Engineer: The target is a nuclear transport factor 2 family protein from Actinomycetota.

Target sequence: MSVHDDLLELERAAWKAFSSDGDSAAAFYEQVLARHVLMLLPGGLVIDDRAQIVDSMRGAPWTSFELSNERVLQLTEGSAVGAYQATARRGKSDYTALFNSTYVREGDSWRLAVHQQTPV

Starting minibinder: DEDDRAFVFRDEDGELKVYFERRGKPLFLLKVSSPEAAEEAAIALNFEDVEEITYEEFKRYLRR

The two are predicted to dock like this:
């Protein structure tokens, strides 16, 4: 399976977890986060604490999501970026943003090192 | 979710802060540039609302 397919499979699995329940989302991030992680979120929010990132995932699930315009940039043998637009829904509210998920190889696994969201 | 809370307030030094609580536990307490920035963060973190409160109300909430 290509790096392209691997990263997009990880992102789709993440969104499936985000849409299931908060404990599933937290468990997914517990497994996928790199040793060193940085999240850049709307509102100027910067998070680099693994436990806080995992706990932030324990919220109410999104009721649905759609990913589009998926692309992967492999930067090195051990680093690659998955990028896409996502629209997520909860009740009558929608959230649409451009997503950047930068993965690094840690042993035999791709691990999420940087995550950024740009609302549209 | 009744156990998730988001508050924006000015602290004793006049700095605007946002507080996020998830499942009844403190998650983040962060400086924000504006109430609008707090709302953007709340949406991205999947919180329903950010409630504007006073610093005294925030302190009272923490003692509950």
């Amino acid at each position: 399976m290509s790096v392209h397919d691997d990263l997009l499979e990880l992102e789709r699995a993440a969104w499936k977890a985000f849409s299931s329940d908060g404990d599933s989302a937290a468990a997914f991030y517990e497994q996928v986060l790199a040793r060193h992680v940085l999240m850049l979120l709307p509102g100027g929010l910067v998070i680099d604490d693994r436990a806080q990132i995992v706990d932030s995932m324990r919220g109410a699930p999104w009721t649905s999501f759609e990913l589009s315009n998926e692309r992967v940039l492999q930067l090195t043998e051990g680093s690659a970026v998955g990028a896409y637009q996502a629209t997520a829904r909860r009740g009558k509210s929608d959230y649409t943003a451009l997503f950047n998920s930068t993965y690094v190889r840690e042993g035999d696994s791709w691990r999420l090192a940087v995550h950024q969201q740009t609302p549209v | 979710d009744e156990d998730d809370r988001a508050f924006v307030f000015r602290d004793e030094d006049g700095e605007l802060k946002v507080y996020f609580e998830r499942r009844g536990k403190p998650l983040f307490l962060l400086k924000v540039s504006s109430p609008e920035a707090a709302e953007e963060a709340a949406i991205a973190l999947n919180f329903e609302d950010v409630e504007e409160i006073t610093y005294e109300e925030f302190k009272r909430y923490l003692r509950r």

Analyst: All structures and binding outcomes here are computer predictions, not measurements.

Engineer: What happens with R22D in the binder's second strand, together with E48Q in a loop?

Analyst: Predicted binding is sharply reduced. Binder Arg22 hydrogen-bonds to the backbone of target Ser56 and lies against Arg58 and Gly59, while binder Glu48 only grazes target Arg90. The mutant cannot be placed reliably on the target. A short, acidic aspartate probably cannot replace arginine's reach, though the two changes are not separated.

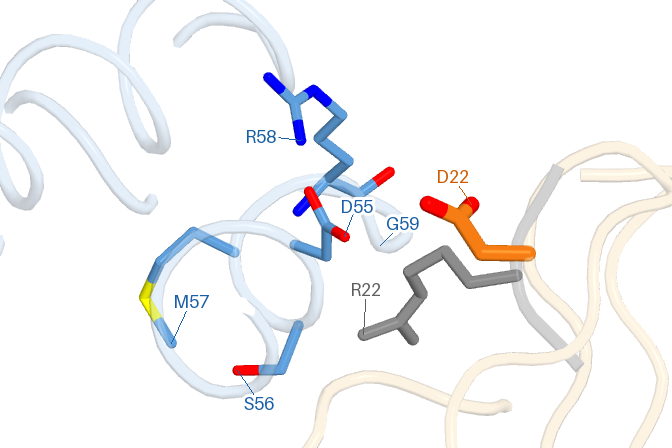
R22D near target Ser56, Arg58 and Gly59, with the old side chain gray, the new one orange and target residues blue. Throughout, dashed lines are the polar contacts of just the one model drawn; only those that persist from model to model count as bonds in the text.

Engineer: And L27R with L30Y, both in the third strand?

Analyst: The calculation disfavors them. Binder Arg27 forms a salt bridge with target Asp55 but gives up leucine's contact with target Ser56. Binder Tyr30 rests on target Leu45, as leucine does. The new charge pair apparently fails to offset the costs.

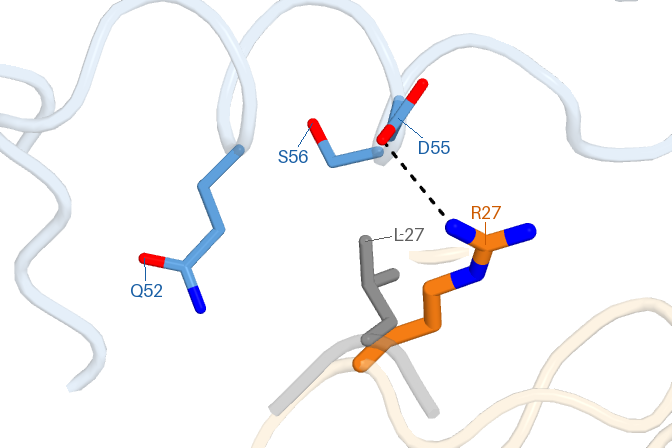
L27R beside target Gln52, Asp55 and Ser56.

Engineer: How about the loop changes N46A and E48V?

Analyst: Predicted binding is essentially unchanged, so the starting design remains the baseline. Binder Asn46 hydrogen-bonds to target Arg90 and the Ala60 backbone, whereas alanine simply touches Gly59 and Arg90. Binder Val48 makes no lasting contact. A new backbone hydrogen bond from binder Ile43 to target Arg90 may compensate.

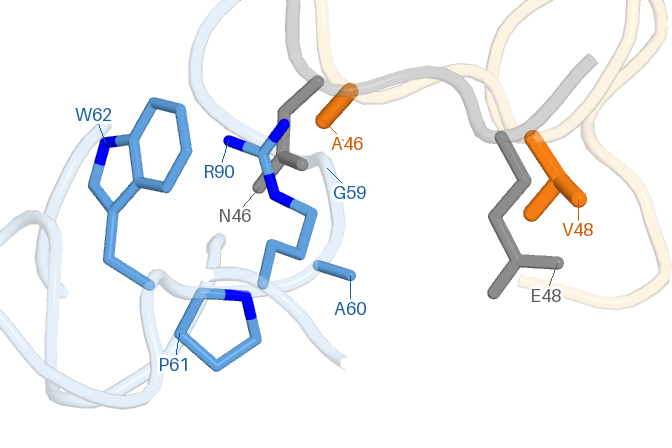
N46A and E48V with target Gly59, Ala60, Trp62 and Arg90.

Engineer: What does L30M do alone?

Analyst: It leaves predicted binding about level and is not kept. Methionine is a flexible hydrophobic residue close to leucine in size, and it meets the same partner, target Leu45.

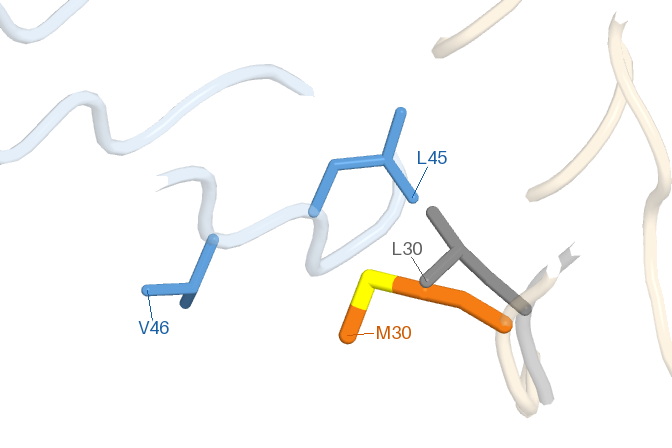
L30M next to target Leu45 and Val46.

Engineer: And L30R at the same position?

Analyst: Predicted binding is improved, and L30R enters the baseline. Arginine's hydrocarbon stem can preserve the contact with target Leu45 while its polar end adds a hydrogen bond to target Gln52, which plausibly explains the gain. Nearby, binder Phe28 trades target Ser56 for Leu45.

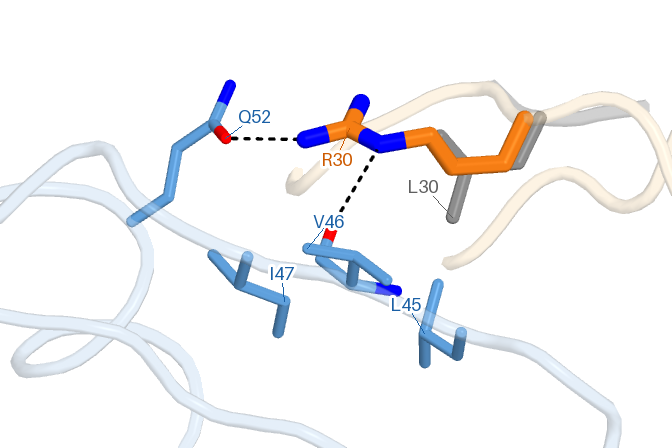
L30R with target Leu45, Ile47 and Gln52.

Engineer: What about A41L in the binder's first helix?

Analyst: It is strongly disfavored by the calculation. Alanine touches target Leu45, and leucine reaches target Pro42 as well. However, binder Arg30 loses its bond to target Gln52, and binder Ala37 leaves target Gly43. The extra bulk seems to disturb its neighbors in this baseline.

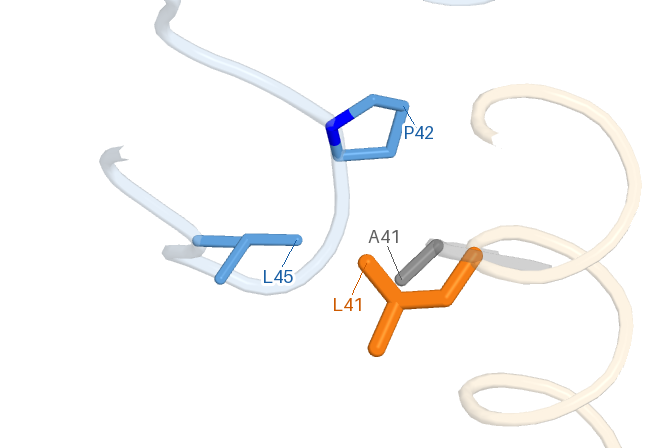
A41L beside target Pro42 and Leu45.

Engineer: Suppose two loops change at once, with R23E and N46F?

Analyst: Predicted binding is greatly reduced. Binder Arg23 has a salt bridge to target Asp23 and a hydrogen bond to the target Arg58 backbone. Glutamate loses both and puts like charges together. Binder Phe46 reaches target Phe18, Met57 and Trp62, while the bond from binder Arg30 to target Gln52 disappears. Repulsion is a likely contributor, but either change could be costly.

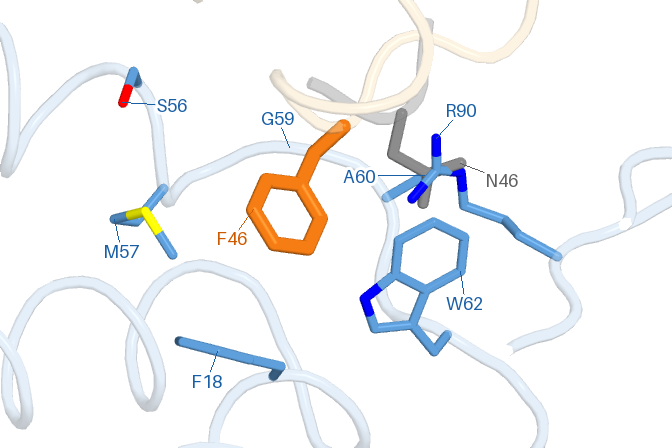
N46F among target Phe18, Met57, Ala60, Trp62 and Arg90.

Engineer: How do F28V and R30F fare in the third strand?

Analyst: The calculation favors the pair, and both join the baseline. Binder Val28 keeps phenylalanine's contacts with target Leu45 and Ile47 but drops Gln52. Binder Phe30 covers target Leu45 without arginine's bond to Gln52, so that bond is dispensable here. Moving the aromatic ring along the strand may suit this hydrophobic patch, though neither change can be credited alone.

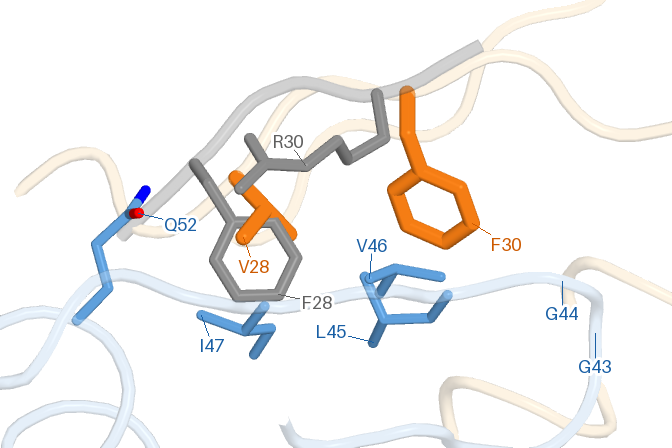
F28V and R30F with target Leu45, Ile47 and Gln52.

Engineer: What does N46F do by itself on this baseline?

Analyst: It reduces predicted binding. Phenylalanine adds contacts with target Phe18, Met57 and Gly59 but lacks asparagine's hydrogen bonds to Arg90. Elsewhere, binder Val28 separates from target Ile47, and binder Ala37 from target Gly43. Accommodating the ring may compromise the fit across the interface.

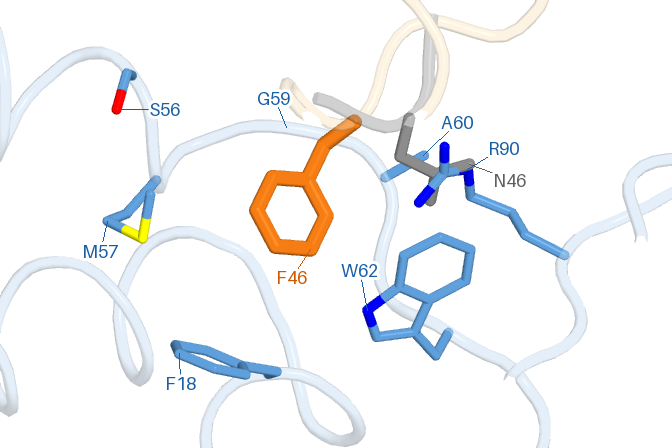
N46F with target Phe18, Met57, Gly59, Trp62 and Arg90.

Engineer: And the loop changes D4N and F47Y?

Analyst: There is no real difference in predicted binding, and the baseline stays. Binder position 4 only skims the target with either residue. Binder position 47 bonds to target Arg90 through its backbone, which tyrosine does just as phenylalanine does.

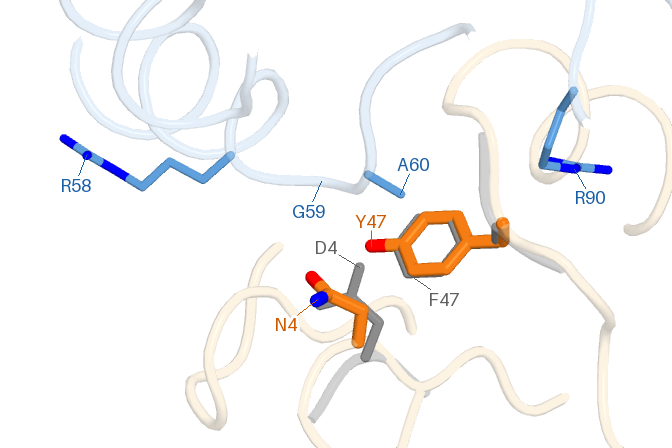
D4N and F47Y with target Arg58, Gly59, Ala60 and Arg90.

Engineer: What comes of A37P and L45N in the first helix?

Analyst: Predicted binding falls steeply. In the baseline, binder Ala37 sits against target Gly43, and binder Leu45 against target Leu41 and Ser56. The mutant has no dependable bound arrangement. Proline can distort a helix, and asparagine puts a polar group into a hydrophobic contact, so either could be responsible.

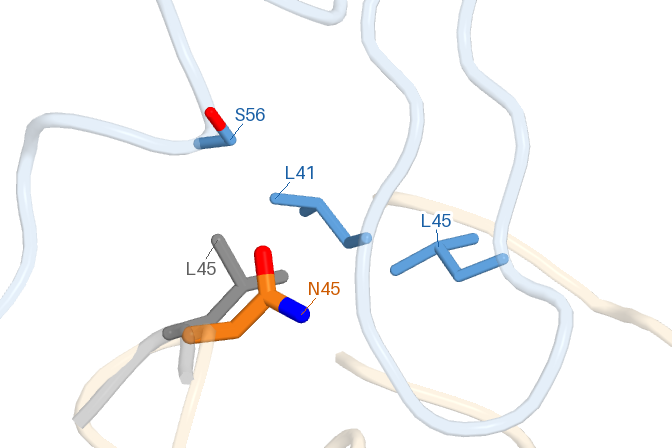
L45N, overlaid on the baseline's pose, near target Leu41, Leu45 and Ser56.

Engineer: How about F30M in the strand with A44L in the helix?

Analyst: This mutant is heavily disfavored by the calculation. Binder Met30 adds target Gly44 to the Leu45 contact, and binder Leu44 adds target Leu41 to alanine's Pro42 and Tyr95. Yet the binder's strands lose packing against target Ile47, Gln52 and Ser56. A larger residue at 44 may wedge the surfaces apart, although removing the ring at 30 could also matter.

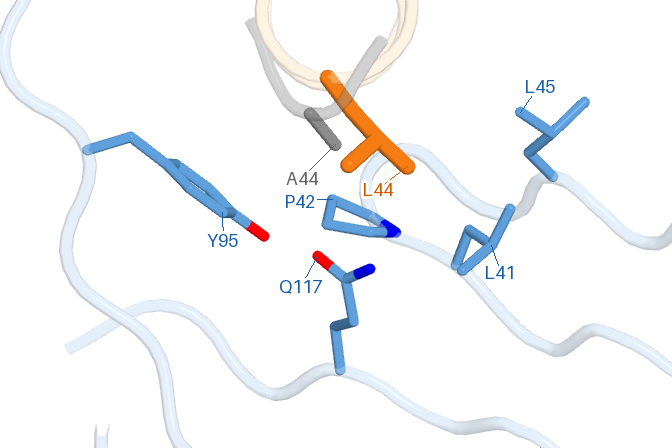
A44L among target Leu41, Pro42 and Tyr95.

Engineer: What about F20I in the second strand, plus A37V?

Analyst: Predicted binding is reduced. Binder Phe20 brushes target Leu45, and isoleucine has no stable target contact. Binder Val37 still meets target Gly43, but binder Ala41 loses target Leu45 and binder Asn46 loses target Trp62. The effect may be indirect, through how the helix sits.

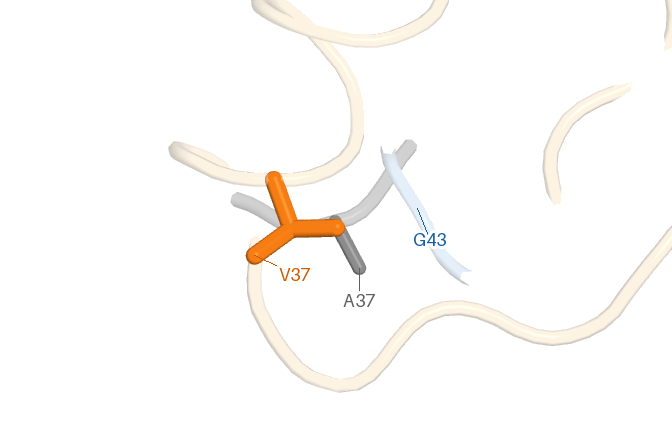
A37V beside target Gly43.

Engineer: And D4N combined with F30W?

Analyst: The calculation strongly disfavors that combination. Binder Asn4 has no consistent partner. Binder Trp30 keeps target Leu45, reaches Val46 and hydrogen-bonds to the Gly44 backbone, but binder Arg23 loses its bond to target Arg58. Since D4N is tolerated alongside F47Y, tryptophan's bulk is the likelier cause.

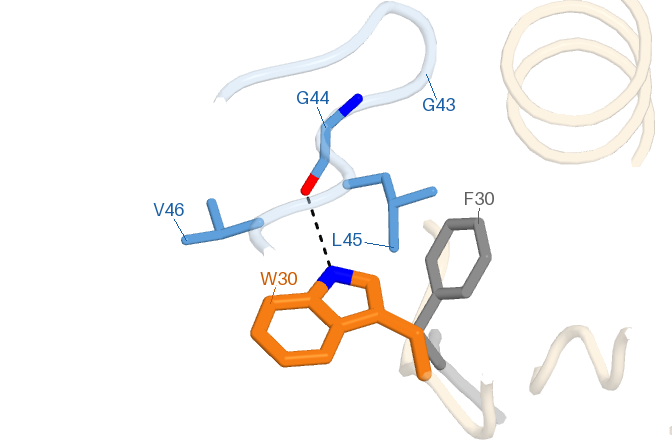
F30W with target Gly44, Leu45 and Val46.

Engineer: What is the effect of R22H alone?

Analyst: It lowers predicted binding. Histidine still touches target Arg58 but loses Gly59 and the hydrogen bond to the Ser56 backbone. Neighboring binder Arg23 also loses its bond to the target Arg58 backbone. This suggests that arginine's length matters at 22, consistent with the mutant carrying aspartate there.

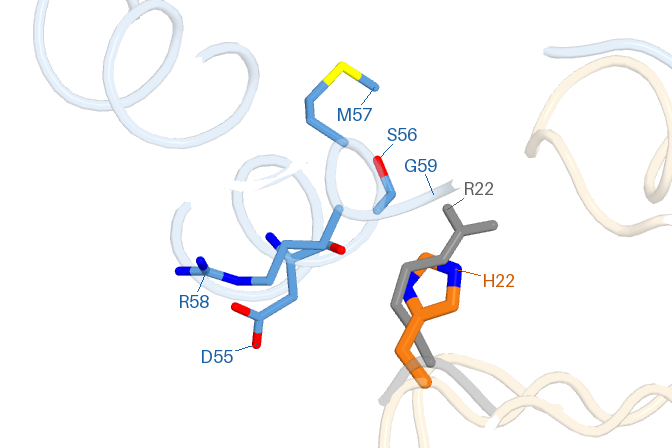
R22H near target Ser56, Arg58 and Gly59.

Engineer: How do the helix changes A41R and I43V turn out?

Analyst: Predicted binding is much reduced. Binder Arg41 retains target Leu45 and adds hydrogen bonds to the target backbone at Gly43 and Gly44. Binder Val43 stays on target Tyr95 and gains a backbone bond to target Arg90. Meanwhile, binder Leu27 and Val28 lose packing against target Gln52, Ser56 and Leu45, so the helix's new bonds seem to come at the strand's expense.

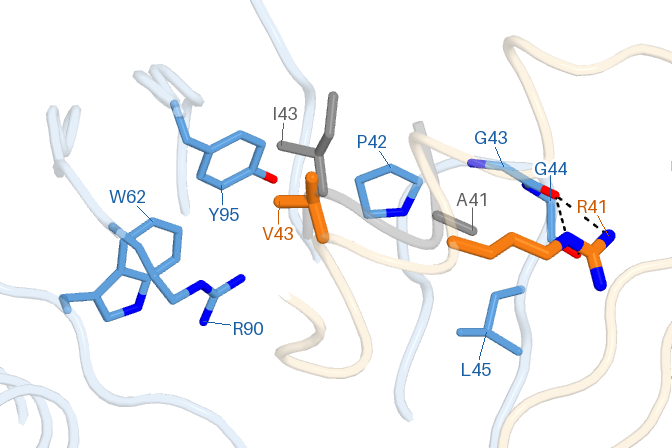
A41R and I43V with target Gly43, Gly44, Arg90 and Tyr95.

Engineer: What about R23I with A37V?

Analyst: The pair is disfavored by the calculation. Binder Ile23 still leans on target Arg58, but its side chain can neither bond to that backbone nor pair with target Asp23. Binder Val37 keeps target Gly43, while binder Ala41 again loses target Leu45. The missing salt bridge probably hurts, but A37V may share the cost.

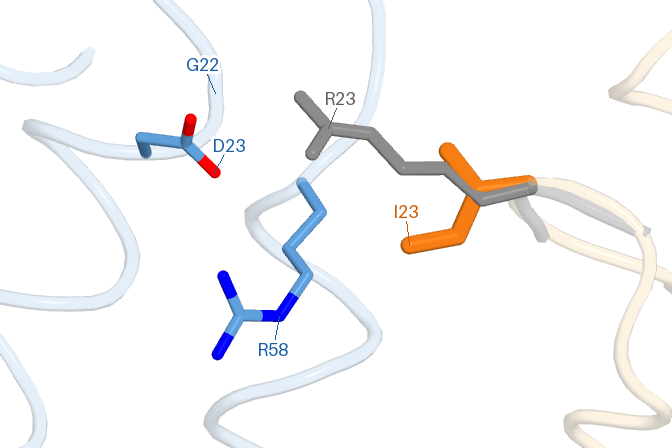
R23I beside target Gly22, Asp23 and Arg58.

Engineer: And A41L together with N46F?

Analyst: Predicted binding is improved, and both changes are kept. Binder Leu41 adds target Pro42 to alanine's Leu45 contact. Binder Phe46 gives up asparagine's bonds to target Arg90, nestles among Phe18, Met57, Gly59 and Trp62, and bonds backbone to backbone with Ala60. Binder Phe30 spreads onto target Gly43 and Gly44.

N46F alone is disfavored on this same baseline, as is A41L on the earlier one with Phe28 and Arg30. The two larger residues may support a shared seating of the helix, though the contacts do not fully explain the reversal.

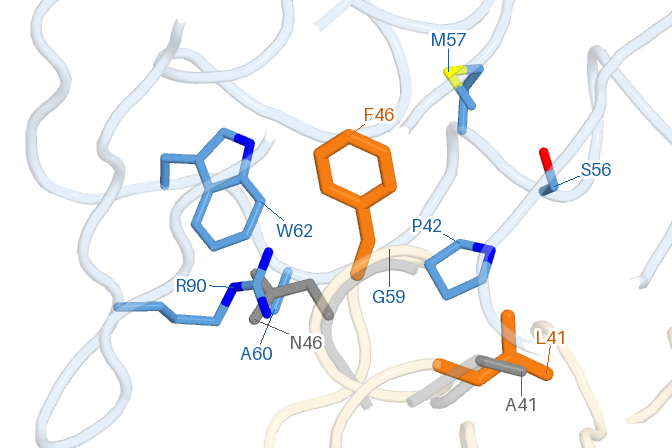
N46F and A41L with target Pro42, Met57, Ala60 and Trp62.

Engineer: Which design comes out best overall?

Analyst: The one carrying F28V, L30F, A41L and N46F relative to the start. Its predicted binding is greatly improved, and its interface is modelled with confidence.

Final sequence: DEDDRAFVFRDEDGELKVYFERRGKPLVLFKVSSPEAAEELAIALFFEDVEEITYEEFKRYLRR

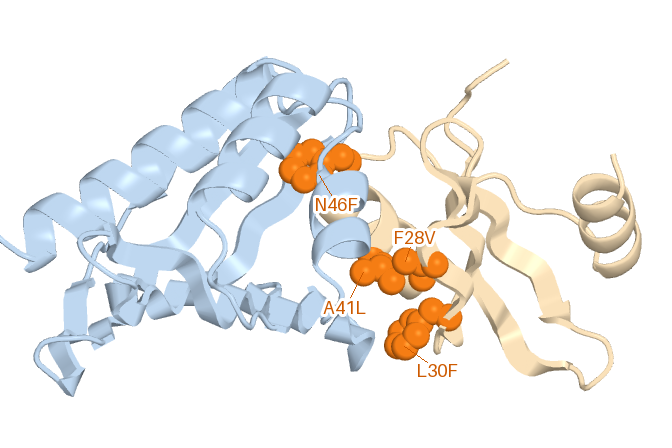
The final complex, with the target pale blue, the binder pale orange and side chains that differ from the start as orange spheres.

Engineer: So what does this target want from a binder?

Analyst: The predictions favor a hydrophobic center with polar anchors at its edge. The anchors are binder Arg22, which reaches the target backbone at Asp55 and Ser56, and binder Arg23, which pairs with target Asp23. Binder Leu27 lies against the target helix at Asp55 and Ser56, while binder Val28 and Phe30 cover target Leu45.

On the binder's helix, Ile43, a small Ala44 and Leu45 meet target Tyr95, Pro42 and Leu41. Binder Leu41 and Phe46 are favored as a pair, with the ring against target Phe18, Met57 and Trp62. Binder position 47 contributes through its backbone.

The calculation disfavors mutants that replace either anchoring arginine or carry Arg27, Trp30, Pro37, Val37, Arg41, Leu44 or Asn45 in the binder, though most of these come with a second change. Extra contacts at one spot often accompany losses elsewhere, so each larger side chain has to be judged together with the rest of the interface.